Q: The target is the [ribosomal protein uS5]-alanine N-acetyltransferase from Pseudomonadota: MNPLFPTHGITTERLTLHAAHPRHAQDLQTHLVQNRAYLQPWEPTRDDDFFELGAITQRLEAMAEKTTSGEALHLLILRDDRIIGSCNFSNIVRGAFEACHLGYALDETAQGQGLMRQALSAAIDYVFAEMKLHRIMANYRPENQRSARLLERLGFEREGHARAYLKINGVWADHVLTSLINPTNGDA

The starting nanobody, numbered sequentially along its chain, is: EVQLLESGGGEVQPGGSLRLSCAASGFTLRTYSMSWYRQAPGKQREWVSHIYLTGTTSYAESVKGRFTISRDNAKNTLYLQMSSLRAEDTAVYYCARANRGDPITADVWGQGTLVTVKP

The predicted pose of the binder on its target:
């Protein structure tokens, strides 16, 4: 049975993680609009419709459904009750695979403060300890040195290079492939 | 039997340093998130520091910059290095193993080790 993410969120030293929910729609809109230019080089191309409140609400509804069903874990990262980023564990497949993909983003003003490492550490603890997944995969553009260093510090190991992995800003982009293995597997 | 055993407490002057150790037995320390807590006389137990499965650390604001949590997986031991100690740090310090299903709580506690910082 898929565990329920705590309704009060998970609190870290400086942050709170909440499961994405339609109640966050306006705050998420503000975050996305304010960070649009900063995030664009690292993400798939987005229309203006993507940033409209109705569209955001619909995406949050779908994210909440997938989180409840265990198909994904969609988290918002908050500091001082404001959304400063997100982390998303998607493509959760059980059985012989027991793995997922991790994507994340942090707003420009929150960079360089160790906040994403803290957020991801708390989220990964939950995914490994509570959801009991075996493996998390995280992939980044080769030139994204910030992600490379972050994933290395979190213990992710490089597994390969994916050609034309995602279409970002109109171009099919290669990615470095990494993974993290649950250290609690094999105990008990 | 699952156990946590703290050591390294004692008396110290203000500004001094101590290293607390917590020996774990009956389980592999590396596979759990771990914390330090403390309880000053007449007060509730309060969280001090945490180390995640990823190795990332976090600290209560009152100890940030002065305390360092770490672990030695080969010795199955958790540490708390304390420096720039203040009278307010006087407390019994407890090592705790986080619950697998609820990382903000603990399911195994040590007996504690007393740290006294002279006024």
């Amino acid at each position: 049975m898929n565990p329920l993410f705590p309704t009060h969120g998970i609190t870290t030293e400086r942050l709170t993680l909440h499961a994405a929910h339609p109640r966050h729609a306006q705050d998420l809109q503000t975050h996305l609009v304010q960070n649009r230019a900063y995030l664009q080089p690292w993400e798939p191309t987005r229309d203006d419709d993507f940033f409209e409140l109705g569209a955001i609400t619909q995406r949050l509804e779908a994210m909440a459904e997938k989180t409840t069903s265990g198909e994904a874990l969609h988290l918002l990262i908050l500091r001082d009750d404001r959304i400063i980023g997100s982390c998303n564990f998607s493509n959760i497949v059980r059985g012989a695979f027991e793995a997922c993909h991790l994507g994340y983003a942090l707003d420009e003003t929150a960079q360089g403060q160790g906040l994403m490492r803290q957020a991801l550490s708390a989220a990964i603890d939950y995914v490994f300890a509570e959801m009991k997944l075996h493996r998390i995969m995280a992939n980044y553009r080769p030139e994204n040195q910030r992600s490379a260093r972050l994933l290395e510090r979190l213990g992710f190991e490089r597994e390969g290079h994916a050609r034309a992995y995602l279409k970002i800003n109109g171009v099919w982009a290669d990615h470095v492939l990494t993974s993290l293995i649950n250290p609690t597997n094999g105990d008990a | 039997e699952v156990q946590l055993l703290e050591s390294g407490g004692g008396e110290v002057q203000p500004g001094g340093s101590l290293r607390l150790s917590c020996a774990a037995s009956g389980f592999t320390l590396r596979t759990y998130s771990m914390s330090w807590y403390r309880q000053a006389p007449g007060k509730q137990r309060e969280w001090v520091s945490h180390i995640y499965l990823t190795g990332t650390t976090s600290y209560a604001e009152s100890v940030k910059g002065r305390f360092t949590i770490s672990r030695d997986n080969a010795k199955n031991t958790l540490y708390l290095q304390m420096s720039s100690l203040r009278a307010e740090d006087t407390a019994v310090y407890y090592c705790a193993r986080a619950n697998r299903g609820d990382p903000i709580t603990a399911d195994v506690w040590g007996q504690g080790t007393l740290v006294t910082v002279k006024p």

A: All structures and binding outcomes here are computed predictions, with no experimental measurements behind them.

Q: What does changing the binder's proline 103 to isoleucine do?

A: Pro103, in CDR3, has no lasting target contact. The mutant ranks higher and becomes the parent sequence, the base for further substitutions. Ile103 lies against target Thr11 and Thr12 and forms a backbone-to-backbone hydrogen bond with Thr11. Proline lacks an amide hydrogen, so replacing it may permit this pairing.

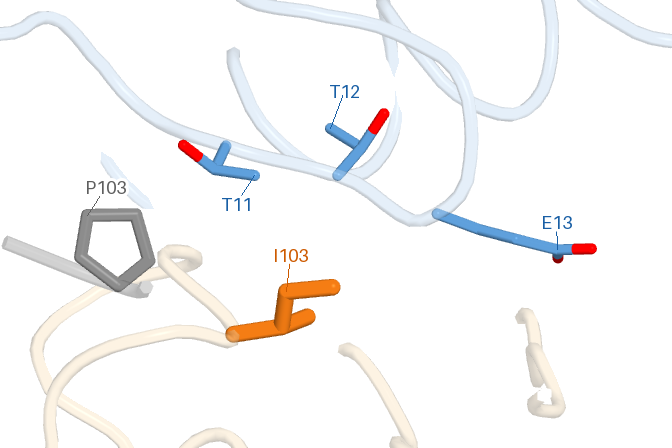
Proline 103 (gray) to isoleucine (orange), with target Thr11, Thr12 and Glu13 in blue. These views use one predicted model apiece and draw its polar contacts as dashes; the description keeps to bonds found in a majority of the models.

Q: And next door, isoleucine 104 to threonine?

A: Ile104 only grazes target Thr11. The substitution is expected to help and is kept. Thr104 settles against Thr11, and binder Tyr59 makes a backbone hydrogen bond to target Glu13. A smaller, polar side chain may suit this loop better.

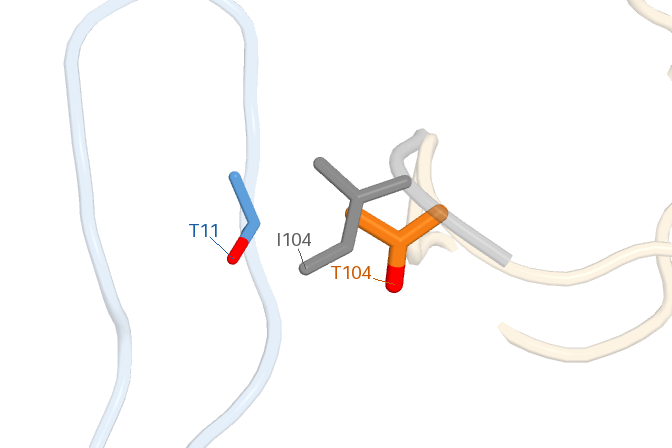
Isoleucine 104 to threonine, beside target Thr11.

Q: What about leucine 53 to aspartate, in CDR2?

A: Leu53 rests on target Asp125, Phe128 and Pro183, and its backbone hydrogen-bonds to Asp125. The mutant is expected to be a much weaker binder and is dropped. It cannot be placed reliably, but an acid would probably repel Asp125 and sacrifice hydrophobic contact.

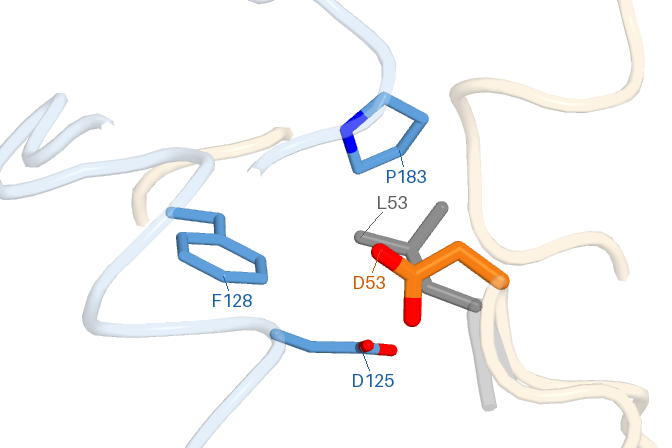
Leucine 53 to aspartate, overlaid on the parent pose with target Asp125, Phe128 and Pro183.

Q: How do serine 33 to arginine and glycine 101 to asparagine fare together?

A: Ser33, in CDR1, hydrogen-bonds to target Asp125, while Gly101 skims Ile10 through Thr12, Ala122 and Asp125. The pair ranks far lower and is discarded. Asn101 reaches target Pro6 and pairs backbones with Thr11, but Arg33 loses the Asp125 bond and the binder shifts, taking its Leu53 off target Phe128. Either larger residue could be crowding the interface.

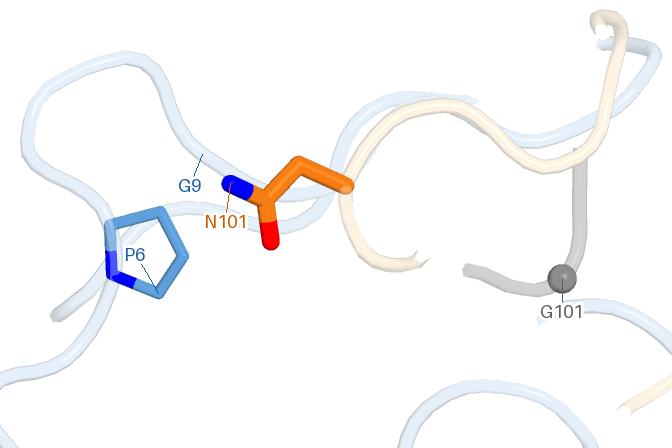
Glycine 101 to asparagine, with target Pro6 and Gly9.

Q: And serine 58 to asparagine with isoleucine 103 to glutamine?

A: Ser58, in CDR2, touches target Glu13, and Ile103 covers Thr11 and Thr12. Together the substitutions are expected to hurt greatly, so neither stays. Asn58 hydrogen-bonds to Glu13, and Gln103 keeps the backbone pairing but loses the packing. Binder Thr54 also loses packing against target Ser121 and Leu154. A looser fit may be responsible, though neither substitution is tested alone.

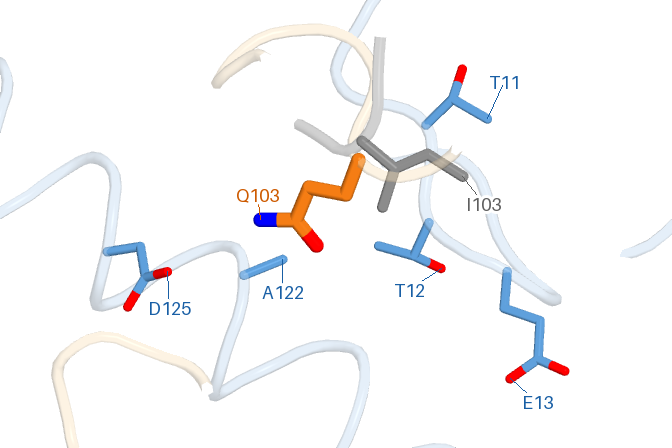
Isoleucine 103 to glutamine, with target Thr11, Thr12, Glu13, Ala122 and Asp125.

Q: What happens with tyrosine 59 to isoleucine?

A: Tyr59, in CDR2, bonds to target Glu13 through its backbone. The mutant ranks lower, and the parent sequence stands. That bond disappears, along with some packing by binder Thr54 and Ser58. Isoleucine branches close to the backbone and may distort this stretch.

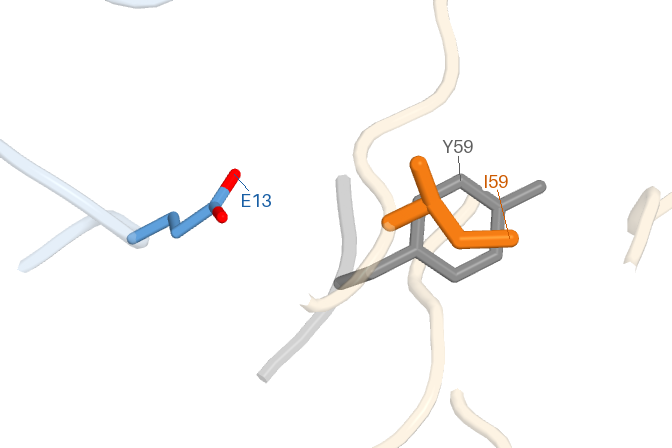
Tyrosine 59 to isoleucine, near target Glu13.

Q: What about threonine 31 to histidine plus histidine 50 to tyrosine?

A: Thr31, in CDR1, sits against target Pro183 and Thr184, while His50, in CDR2, hardly reaches Asp125. This mutant is expected to be a stronger binder and becomes the parent sequence. His31 hydrogen-bonds to target Asp187 and the Pro183 backbone, and Tyr50 to Asp125. Longer reach at either position could explain the gain.

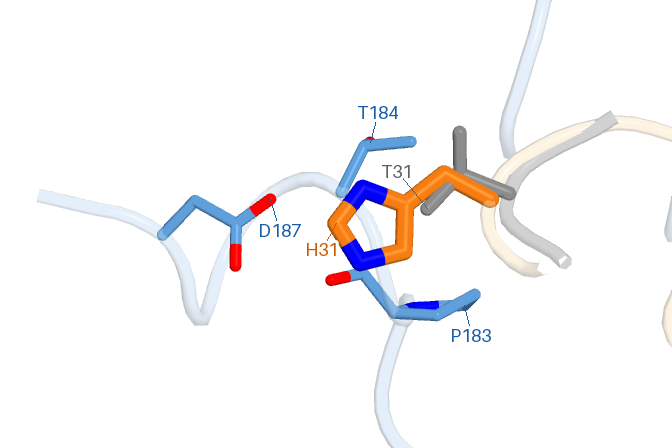
Threonine 31 to histidine, with target Pro183, Thr184 and Asp187.

Q: And returning tyrosine 50 to histidine on its own?

A: Tyr50 hydrogen-bonds to target Asp125. The reversal ranks far lower, so tyrosine stays. His50 makes no stable contact, binder Ser33 loses its Asp125 bond, and binder His31 leaves target Pro183. Tyrosine appears to support neighboring contacts as well as its own.

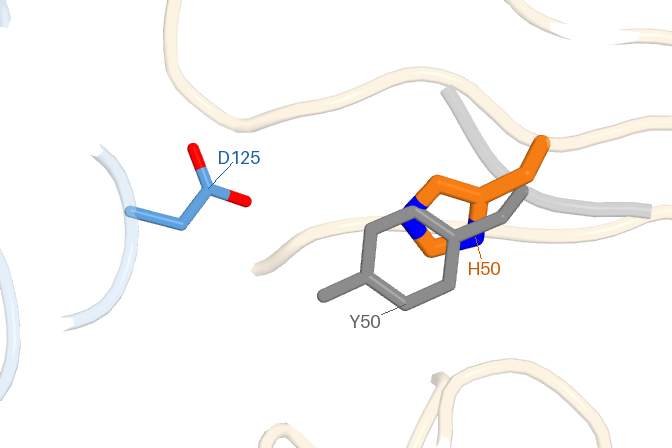
Tyrosine 50 to histidine, near target Asp125.

Q: What does arginine 100 to tyrosine do?

A: Arg100, in CDR3, lies across target Pro6, Tyr126 and Glu130. The substitution is expected to hurt badly and is not kept. No dependable pose emerges, so contacts cannot explain it, though losing a positive charge near Glu130 may matter.

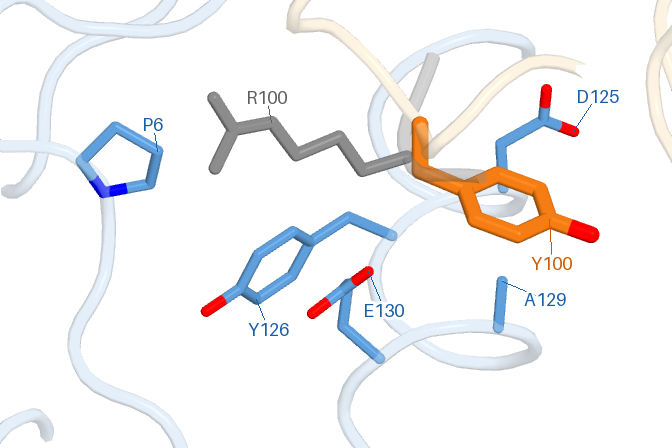
Arginine 100 to tyrosine, overlaid on the parent pose with target Pro6, Tyr126 and Glu130.

Q: Suppose histidine 31 to threonine, threonine 56 to phenylalanine, asparagine 99 to arginine and arginine 100 to tyrosine come together?

A: His31 bonds to target Pro183 and Asp187, and Thr56, in CDR2, to Arg117 and Ser121. Asn99 brushes target Ala129 and Glu130, with Arg100 placed as before. The combination ranks higher and becomes the parent sequence.

Thr31 keeps an Asp187 bond, and Phe56 trades hydrogen bonds for packing along target Arg117, Gln118 and Ser121. Arg99 forms a salt bridge with Glu130, while Tyr100 nestles among target Pro6, Ile10, Tyr126 and Glu130. Binder Tyr50 and Tyr59 lose their hydrogen bonds, so those seem dispensable here. Arg99 may supply the charge that Tyr100 removes, reconciling this with the previous mutant, but no single substitution can take the credit.

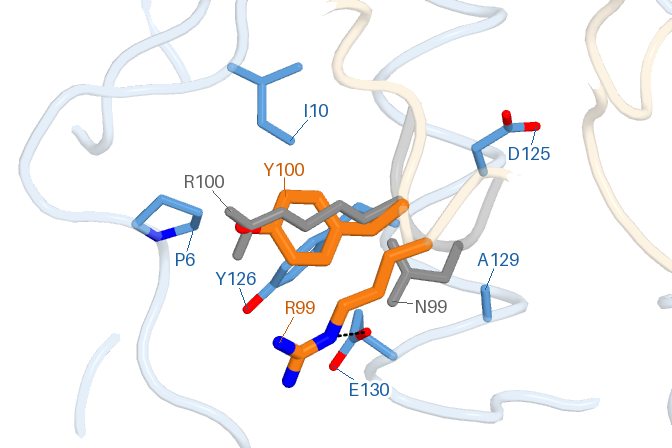
Arginine 100 to tyrosine and asparagine 99 to arginine, with target Pro6, Ile10, Tyr126 and Glu130.

Q: How about glycine 55 to proline?

A: Gly55, in CDR2, has no consistent target contact. The mutant ranks about the same, and glycine stays. Pro55 touches target Leu154 and Gly155 and makes a backbone hydrogen bond to Arg117, yet these additions bring no clear predicted benefit.

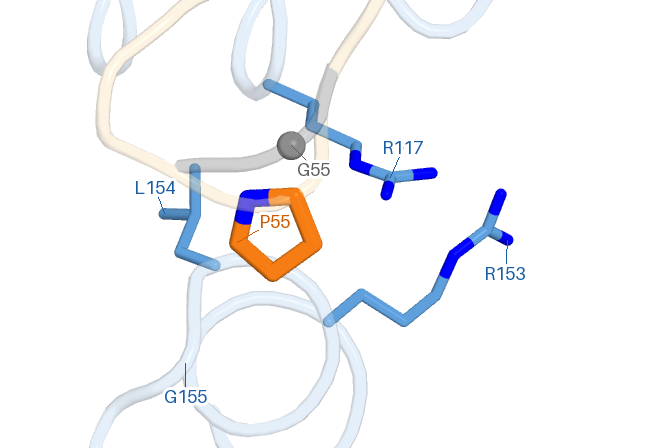
Glycine 55 to proline, with target Arg117, Arg153, Leu154 and Gly155.

Q: And aspartate 102 to tyrosine?

A: Asp102, in CDR3, contacts target Ile10 and Thr11 and hydrogen-bonds to the Thr11 backbone. The mutant is expected to be a far weaker binder and is set aside. Tyr102 lies on Thr11 and Thr12 without that bond, and binder Ile103 loses its backbone pairing. The bulky ring probably pushes the two loops out of alignment.

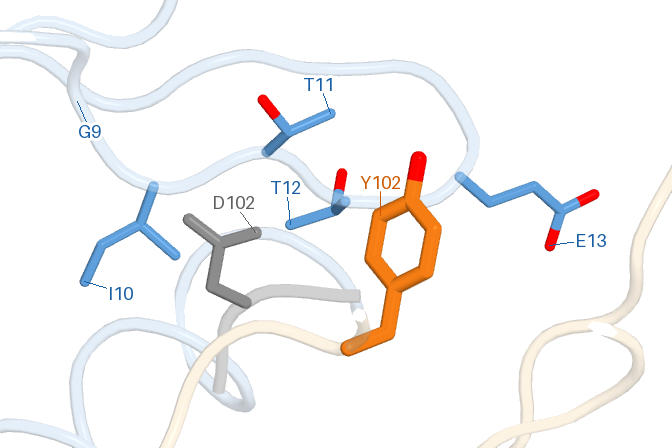
Aspartate 102 to tyrosine, along target Gly9 through Glu13.

Q: What comes of changing leucine 53 to tyrosine?

A: Leu53 touches target Asp125 and Phe128, with its backbone bonded to Asp125. The mutant ranks much lower, so leucine remains. Tyr53 adds contact with target Pro183 but loses the backbone bond, and binder Thr54 leaves target Ile124 and Leu154. The ring may be too large for CDR2 to sit closely.

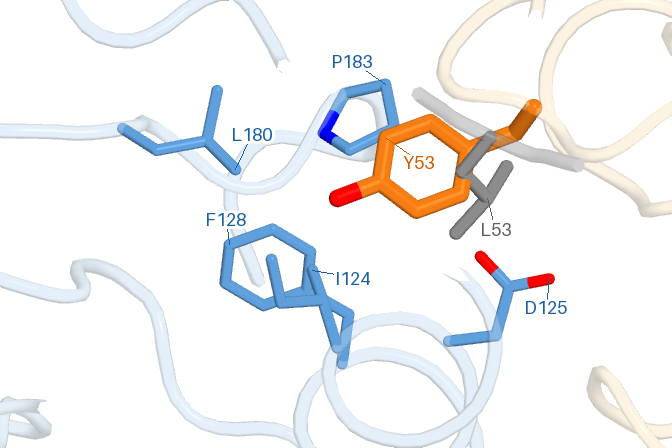
Leucine 53 to tyrosine, with target Ile124, Asp125, Phe128 and Pro183.

Q: And serine 33 to alanine with leucine 53 to isoleucine?

A: Both original residues hydrogen-bond to target Asp125, and Leu53 also meets Phe128. The pair is expected to hurt considerably and is rejected. Ile53 preserves leucine's contacts and adds target Pro183, whereas Ala33 has no hydroxyl to bond with Asp125. That points toward the lost serine, although isoleucine may contribute.

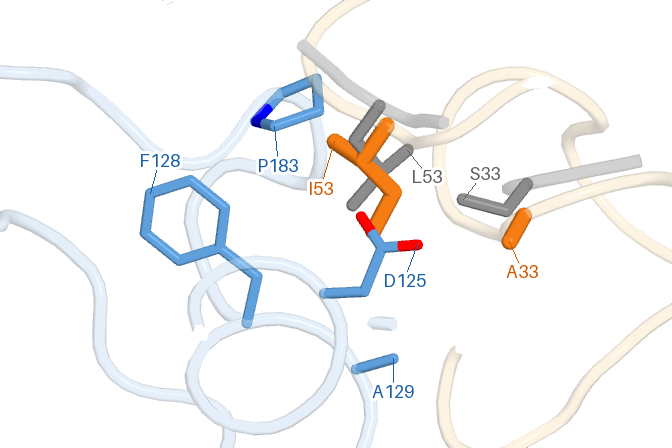
Leucine 53 to isoleucine and serine 33 to alanine, with target Asp125, Phe128, Ala129 and Pro183.

Q: What about arginine 99 to lysine?

A: Arg99 forms a salt bridge with target Glu130. Predicted binding is essentially unchanged, and arginine is retained. Lys99 loses the bridge and only brushes target Ala129. Perhaps a nearby positive charge is enough.

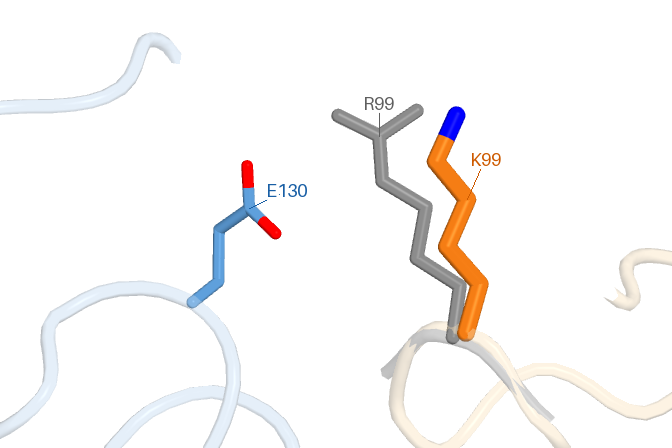
Arginine 99 to lysine, near target Glu130.

Q: Which design ranks highest overall?

A: The mutant that introduces Phe56, Arg99 and Tyr100 together, which also carries Tyr50, Ile103 and Thr104. It is expected to be a much stronger binder than the start, and its sequence is: EVQLLESGGGEVQPGGSLRLSCAASGFTLRTYSMSWYRQAPGKQREWVSYIYLTGFTSYAESVKGRFTISRDNAKNTLYLQMSSLRAEDTAVYYCARARYGDITTADVWGQGTLVTVKP

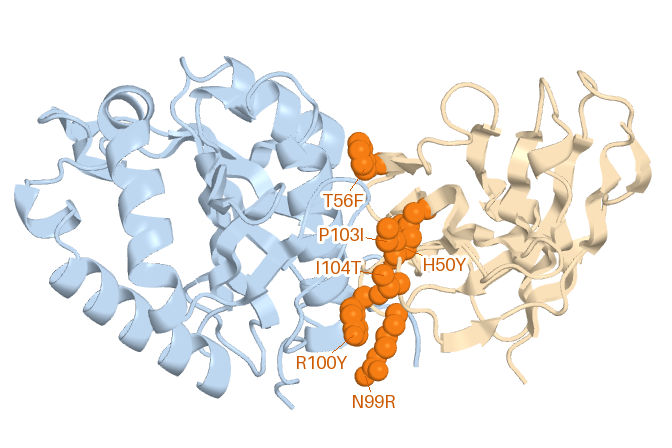
The final complex, with the target pale blue, the binder pale orange and side chains that differ from the start as orange spheres.

Q: What does this target want from a binder?

A: Around target Asp125, the predictions favor a small hydrogen-bonding serine at binder position 33, tyrosine at 50, and leucine at 53, which bonds through its backbone and reaches target Phe128. Binder Tyr52 and Thr54 cover the same helix. Along the target's Thr11 loop, they favor hydrogen bonding and close packing from Asp102 and hydrophobic Ile103, with small, polar Thr104 alongside. Aromatics at 56 and 100 are favored in a combination that includes a positive residue at 99, near target Glu130.

The predictions argue against an acid or a large ring at 53, tyrosine at 102, isoleucine at 59, and tyrosine at 100 introduced alone. Replacing Ser33 or making 103 polar also looks risky, though that evidence comes only from paired substitutions.